User: The target is an antitoxin Xre/MbcA/ParS toxin-binding domain-containing protein from Gammaproteobacteria, and the binder is an antibody Fv.

Target: MTGTFDVRYAKALEHAERVLGGRRVAERWMLTPRLGLEGRRPVDLLGNQEDFELLETFLQRIEYGVYH

Starting design: VH: EVQLVQSGAEVKKPGASVKVSCKASGYTFTSYYMHWVRQAPGQGLEWIGYIGPSRGYTTYRRKFQGRVTMTADTSTSTVYMELSSLRSEDTAVYYCARLGESSLWDPVEEYWGQGTLVTVSS VL: DVQVTQSPSSLSASVGDRVTITCRSSQSIEDPDFLSELSWYLHKPGKAPQLLIYEVSNRASGVPDRFSGSGSGTDFTLTISSLQPEDFATYYCQQRVGRQYTFGQGTKVEIK

Predicted starting complex, target first:
């Protein structure tokens, strides 16, 4: 049985891994406060859909080299 | 102990393809990305690309896009790099490498295969 | 692709000399949210490359403290404070920006 948080974590980690090119670096990235997330850790954005979409958008921006 | 053991030297003609293998042991194969790096005679190191074995994610240096394919076989813990449309400029020693990744828990560790000489000549 | 330029391409030095090698990237690594890393490698003929410095300034395990790395933005330096006989080799910087890795063209350090 997988909760909504667990589903979001798996999706976000997979996306981060693809963007960053490594499983270990993706795990570290998810646990480290990010300037582009106003000092929040990516794992802390998994509690609701709105924050999760912010995280996914942030990863997309990094992937395409556009840092808005 | 971590080991990366590559297949033996290859001699190829221009226009052919070569497929180099890299068998990993001593660690959880699917947890780490595998990179390929080459060095042509008298030249510097050149990064070719990587594969993440768990999901097959690949990224290639632009100059190799369209000529290189990397695959992984998790049942044998082996990564393959195939380079097609070979030219004399592709003569090089090809290395597989588990490049170091920073993590919160583990020290940075890096391992290289022994290298595979690929010679492209008429 | 990120471009990485080393200088000098080669140098001659004596045992005990202080050696400085620079690396310039076409893309900055100062953004803490962006996975950008700068590493230094030592490479001798017939051997696999050896990681010396990762994340700009961290020495890899077993690397002597005469090796140090520094820099920020687009400009980075490897320093060997007192060159030893075993340090004659070719040195490479490597930059990672996201999913792309680029080696510099190398700096050959030769005995004078």
């Amino acid at each position: 049985m997988t909760g909504t948080f667990d589903v979001r974590y798996a999706k976000a980690l997979e996306h981060a891994e693809r963007v960053l090119g490594g499983r270990r670096v993706a795990e570290r990235w998810m646990l480290t406060p990010r300037l582009g997330l106003e000092g929040r850790r990516p794992v802390d954005l998994l509690g609701n859909q709105e924050d999760f979409e912010l995280l996914e958008t942030f990863l997309q921006r990094i992937e395409y080299g556009v840092y808005h | 102990e971590v080991q990366l053991v590559q297949s033996g030297a290859e001699v190829k003609k221009p226009g052919a393809s070569v497929k180099v293998s890299c068998k990993a042991s001593g660690y959880t194969f699917t947890s780490y990305y595998m990179h390929w790096v080459r060095q042509a005679p008298g030249q510097g190191l050149e990064w070719i690309g990587y594969i993440g074995p768990s999901r097959g994610y690949t990224t290639y240096r632009r100059k190799f896009q369209g000529r290189v394919t990397m695959t992984a076989d998790t049942s044998t813990s082996t990564v393959y790099m195939e380079l097609s449309s070979l030219r004399s400029e592709d003569t090089a020693v090809y290395y597989c490498a588990r490049l170091g990744e920073s993590s919160l828990w583990d020290p940075v560790e890096e391992y290289w295969g022994q290298g595979t000489l690929v010679t492209v000549s008429s | 692709d990120v471009q990485v330029t080393q200088s000098p391409s080669s140098l001659s030095a004596s045992v005990g000399d202080r050696v400085t090698i620079t690396c310039r990237s076409s893309q900055s690594i100062e953004d803490p949210d962006f996975l950008s890393e700068l590493s230094w490698y030592l490479h001798k003929p017939g051997k696999a490359p050896q990681l010396l410095i990762y994340e700009v300034s961290n020495r890899a395990s077993g690397v002597p403290d005469r090796f140090s790395g520094s820099g920020s933005g687009t400009d980075f330096t490897l320093t060997i404070s007192s060159l030893q006989p075993e340090d004659f080799a070719t040195y490479y910087c490597q930059q990672r920006v996201g999913r792309q890795y680029t080696f510099g063209q190398g700096t050959k350090v030769e005995i004078k």

How does this design sit on the target?

Reply: All structures and effects described here come from computation, not experiment. Numbering is sequential along each chain.

The heavy-chain loops lie along a largely helical stretch of the target, from E14 to L31. Light-chain CDR-L1 reaches the target loop R34 to G36 and hydrophobic residues including L20, V25, F58 and I62, while CDR-L3 hydrogen-bonds to the target backbone at R18, L20 and G21.

User: Does the light-chain L35E variant enhance binding to the target?

Reply: Yes, it is predicted to enhance binding greatly. The CDR-L1 leucine rests against target L20 and V25. Glutamate keeps those contacts and adds salt bridges to target R28 and R34, so pairing with these arginines probably explains the gain. This variant becomes the parent sequence.

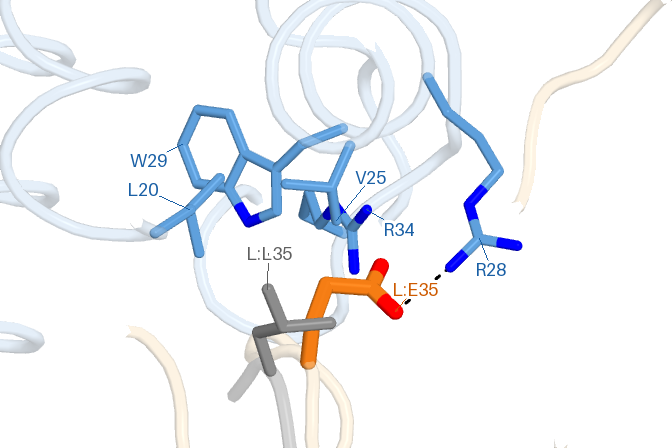
Light-chain L35E beside target L20, V25, R28, W29 and R34, with the old side chain gray, the new one orange and target residues blue. Only one of the repeated predictions is pictured each time, with dashes for its possible hydrogen bonds; only those that persist from model to model count as bonds in the text.

User: With heavy-chain Y33F and light-chain D33R, would the binder hold on more firmly?

Reply: No, far less firmly, the predictions say. In the parent sequence, heavy-chain Y33 hydrogen-bonds to target E17, and light-chain D33 to the backbone of target L35 and G36. The variant cannot be placed reliably, so its contacts are unknown. Losing the hydroxyl or reversing the charge could each be responsible.

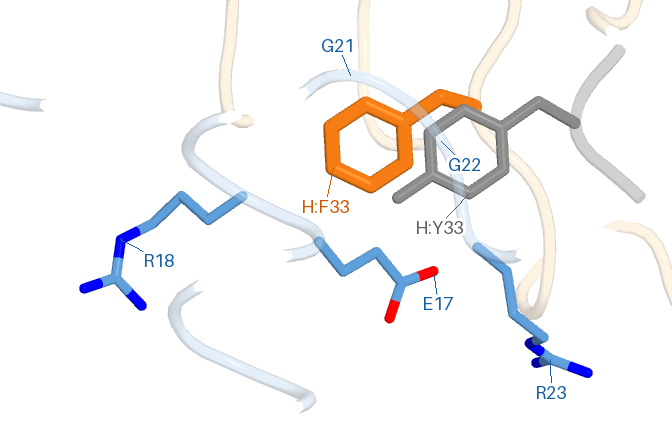
Heavy-chain Y33F with target E17, R18, G21, G22 and R23.

User: Characterise the binding outcome of heavy-chain D106G with light-chain D33T.

Reply: Severely impaired binding is predicted. Heavy-chain D106 in CDR-H3 loses its salt bridge to target R24, and light-chain D33 its hold on the target loop. Neither new residue keeps a stable contact, and the antibody shifts position. Both aspartates may matter, but their effects cannot be separated.

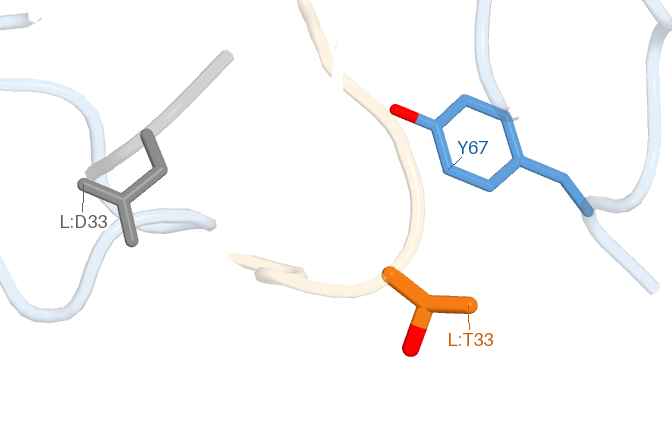
Light-chain D33T and target Y67, with the old binder laid onto the new pose.

User: True or false: compared with the parent sequence, light-chain P32G changes binding very little.

Reply: False; modelled binding deteriorates. The proline sits against target L35, whereas glycine only grazes target R34 and L35. The smaller surface, and perhaps a more flexible CDR-L1, could account for the loss.

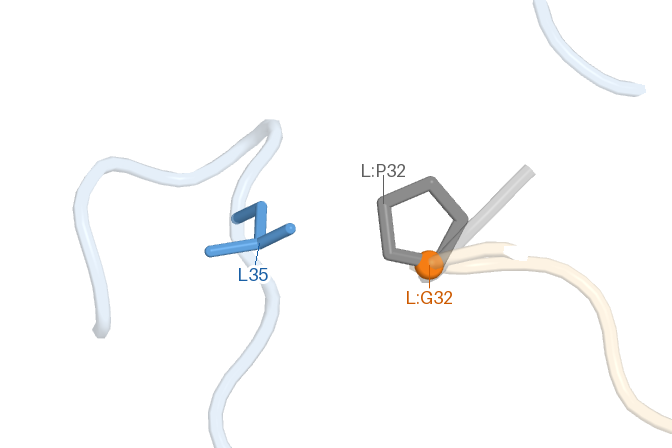
Light-chain P32G beside target L35.

User: Does the variant with heavy-chain S54A and light-chain G98A enhance binding?

Reply: No, it reduces predicted binding. In heavy-chain CDR-H2, alanine gives up the serine's hydrogen bond to target R23. Light-chain position 98 only skims the target around L20 with either residue. The missing hydroxyl is a plausible cause, though CDR-L3 may also prefer glycine's backbone freedom.

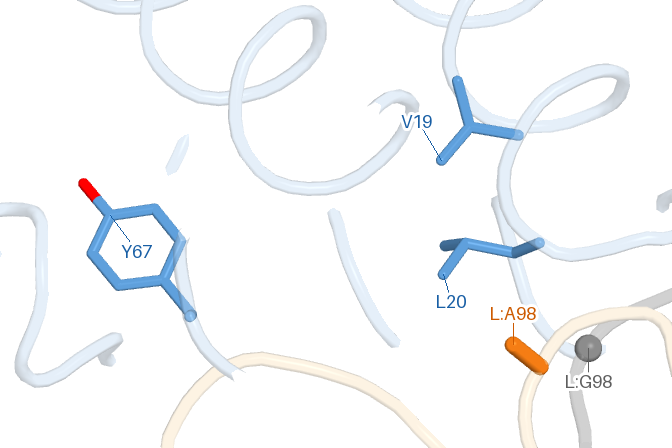
Light-chain G98A with target V19, L20 and Y67.

User: Would light-chain R99V make the binder hold the target more firmly?

Reply: No, it is expected to hold much less firmly. This CDR-L3 arginine forms a salt bridge with target E63 and a hydrogen bond to the backbone of target R18. Valine retains the contacts with target Y67 but loses those polar links, suggesting that the position needs reach and positive charge.

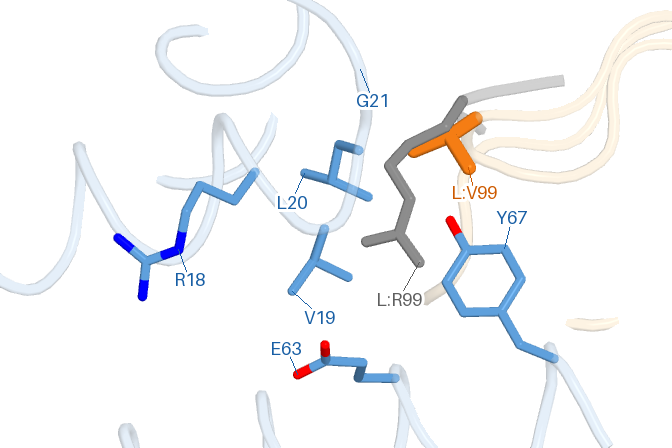
Light-chain R99V among target residues including R18, E63 and Y67.

User: What is the binding outcome of heavy-chain Y50E with light-chain P32A?

Reply: Greatly impaired binding, as computed. In the parent sequence, heavy-chain Y50 lies against target G21 and light-chain P32 against target L35. No dependable arrangement emerges for the variant, so lost packing at either site is only a possible explanation.

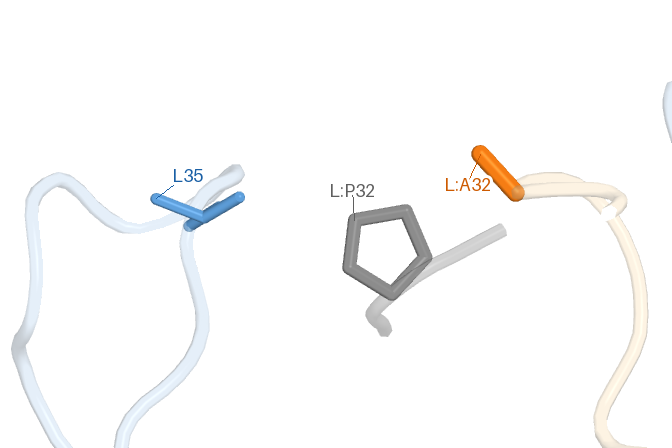
Light-chain P32A and target L35, with the variant laid onto the earlier design's pose.

User: True or false: heavy-chain L104I with light-chain R96Q changes binding very little.

Reply: False; predicted binding improves. Heavy-chain position 104 moves from target R28 and L31 to R24 and E27, and its backbone hydrogen-bonds to E27. Light-chain Q96 preserves the arginine's hydrogen bonds to the backbone of target L20 and G21 and adds packing against V25. Removing a positive charge near this arginine-rich surface may help, although neither replacement is tested alone. Both enter the parent sequence.

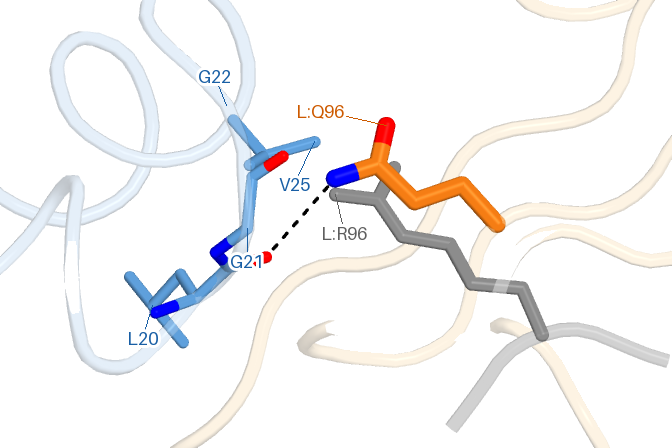
Light-chain R96Q with target L20, G21, G22 and V25.

User: Does combining heavy-chain E101W and light-chain D33L enhance binding?

Reply: No, it sharply reduces modelled binding. Heavy-chain E101 sits near the like-charged target E17, so removing it might seem helpful, but tryptophan adds considerable bulk. Leucine cannot make the side-chain hydrogen bonds of light-chain D33 to the target loop. Without a trustworthy structure for the variant, the cause stays uncertain.

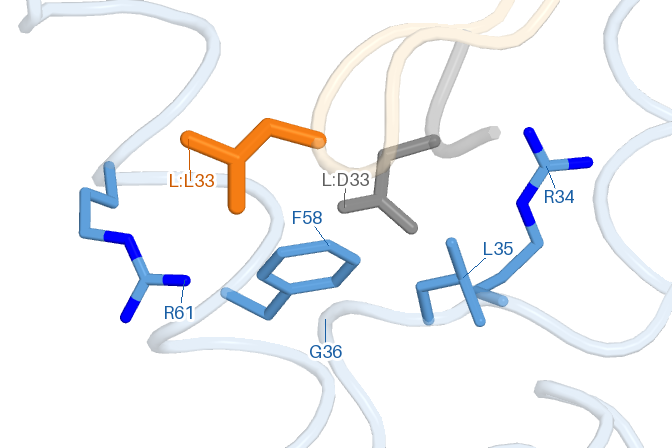
Light-chain D33L with target R34, L35, G36, F58 and R61.

User: With light-chain P32Y and F34Y, would the binder hold on more firmly?

Reply: No, less firmly in the prediction. Light-chain Y32 still contacts target L35. Light-chain F34, however, nestles against target L20, I62 and V66, and tyrosine keeps only V66. Its hydroxyl may suit that hydrophobic patch poorly, though losing the proline could contribute.

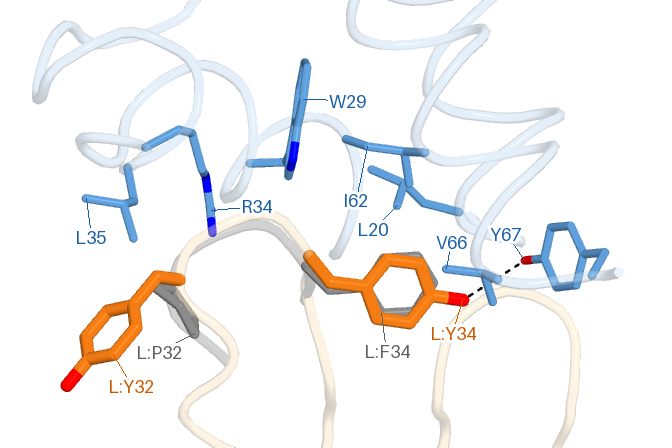
Light-chain P32Y and F34Y with target residues including L20, L35, I62 and V66.

User: Characterise the binding outcome of heavy-chain G52R with light-chain V97Y.

Reply: Improved binding is predicted. Neither original residue has a lasting target contact. Heavy-chain R52 reaches from CDR-H2 to form salt bridges with target E14 and E17, while light-chain Y97 merely brushes target V66. The contacts suggest charge pairing as a reason, but no variant isolates it. Both replacements join the parent sequence.

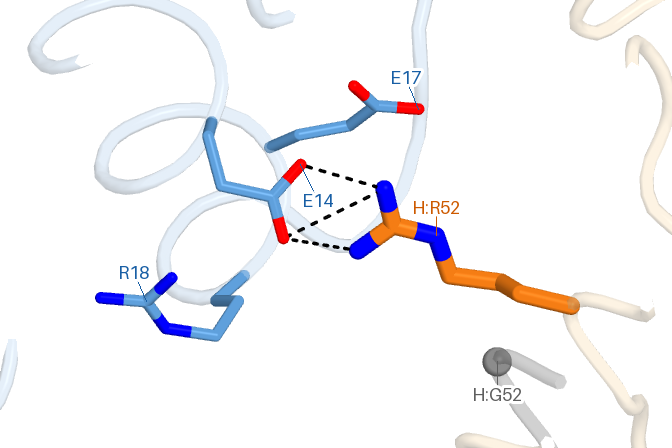
Heavy-chain G52R with target E14, E17 and R18.

User: True or false: heavy-chain D106E with light-chain D33Q leaves binding much the same.

Reply: False; computed binding deteriorates. Heavy-chain position 106 is only marginally in contact with target R24 either way. Light-chain Q33 keeps its backbone hydrogen bond to target W29, but loses the bonds to the backbone of L35 and G36 and the packing against L35 and F58. That loop appears to favor aspartate's short, charged side chain.

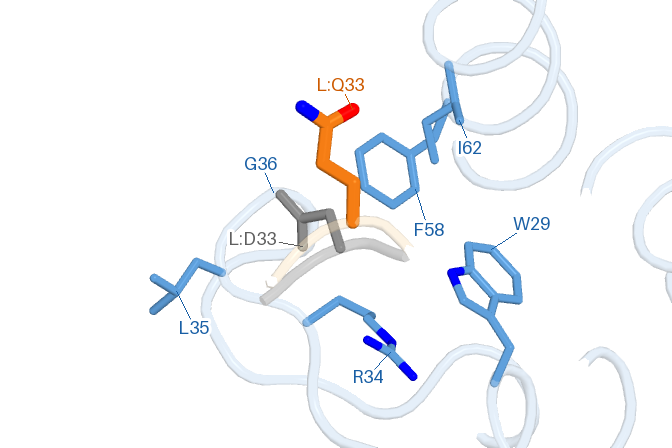
Light-chain D33Q with target residues including W29, L35, G36 and F58.

User: Does the variant with heavy-chain S102Y and light-chain Q96G enhance binding?

Reply: No, it is predicted to reduce binding greatly. Glycine loses the glutamine's hydrogen bond to the backbone of target L20 and its contact with V25. Heavy-chain Y102, like the serine, stays at the fringe near target R23 and R24. The salt bridge from heavy-chain R52 to target E14 also disappears, so the damage may be shared between sites.

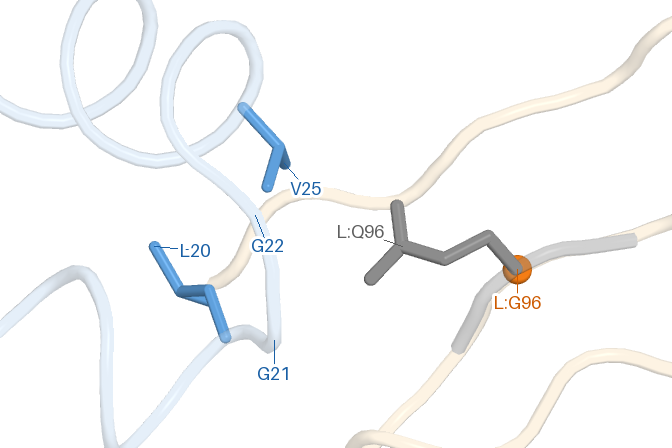
Light-chain Q96G with target L20, G21, G22 and V25.

User: Would heavy-chain I104F give a firmer hold?

Reply: No, the modelled hold is about as firm as before. Phenylalanine keeps the contacts with target R24 and E27 and extends to R28 and L31. The contacts do not explain why this brings no gain. The parent sequence retains isoleucine.

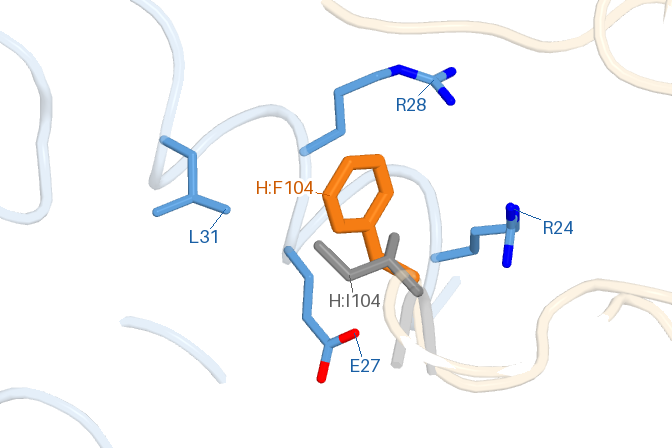
Heavy-chain I104F with target R24, E27, R28 and L31.

User: Characterise the binding outcome of light-chain E35F.

Reply: Impaired binding is expected. Phenylalanine lies against target V25, R28, W29 and R34 as glutamate does, but cannot form the salt bridges to R28 and R34. Light-chain E37 pairs with target R28 instead, apparently without making up the loss. Charge seems to matter here beyond packing.

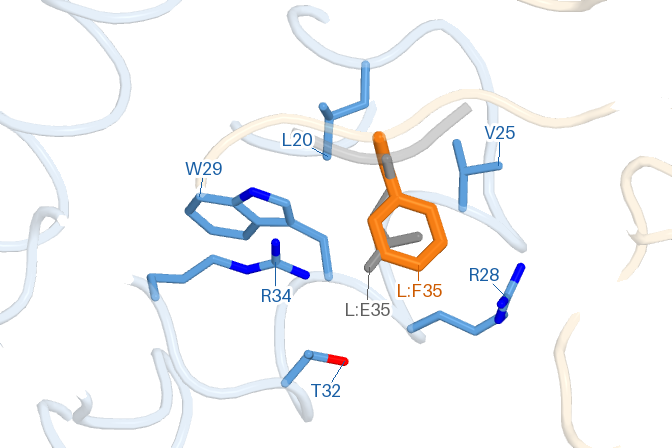
Light-chain E35F with target residues including V25, R28, W29 and R34.

User: Which design ranks highest overall?

Reply: The one carrying heavy-chain G52R and L104I with light-chain L35E, R96Q and V97Y. It is predicted to bind far better than the starting design.

Its sequence: VH: EVQLVQSGAEVKKPGASVKVSCKASGYTFTSYYMHWVRQAPGQGLEWIGYIRPSRGYTTYRRKFQGRVTMTADTSTSTVYMELSSLRSEDTAVYYCARLGESSIWDPVEEYWGQGTLVTVSS VL: DVQVTQSPSSLSASVGDRVTITCRSSQSIEDPDFESELSWYLHKPGKAPQLLIYEVSNRASGVPDRFSGSGSGTDFTLTISSLQPEDFATYYCQQQYGRQYTFGQGTKVEIK

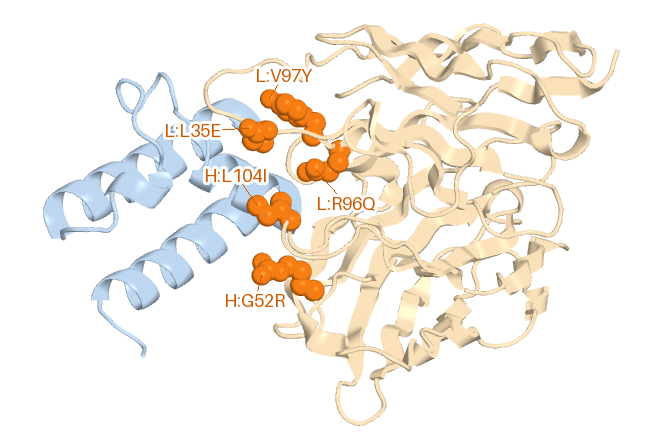
The whole final complex, with the target pale blue, the binder pale orange and side chains that differ from the start as orange spheres.

User: What does this target want from a binder?

Reply: The predictions favor matching its charged patches. The clearest cases are glutamate at light-chain 35, facing target R28 and R34, and arginine at light-chain 99, facing target E63. Arginine at heavy-chain 52, facing target E14 and E17, and glutamine at light-chain 96, bonding to the target backbone, are also favored, though only through paired replacements.

In light-chain CDR-L1, they favor proline at 32 against target L35, aspartate at 33 to accept hydrogen bonds from the target loop, and phenylalanine at 34 on the hydrophobic patch. Every variant replacing that aspartate fares worse, although each carries another change. Heavy-chain 104 accepts isoleucine or phenylalanine about equally.

They argue against trading salt bridges for hydrophobic side chains, cutting contacting residues down to glycine and, more tentatively, removing the hydroxyls of heavy-chain Y33 and S54.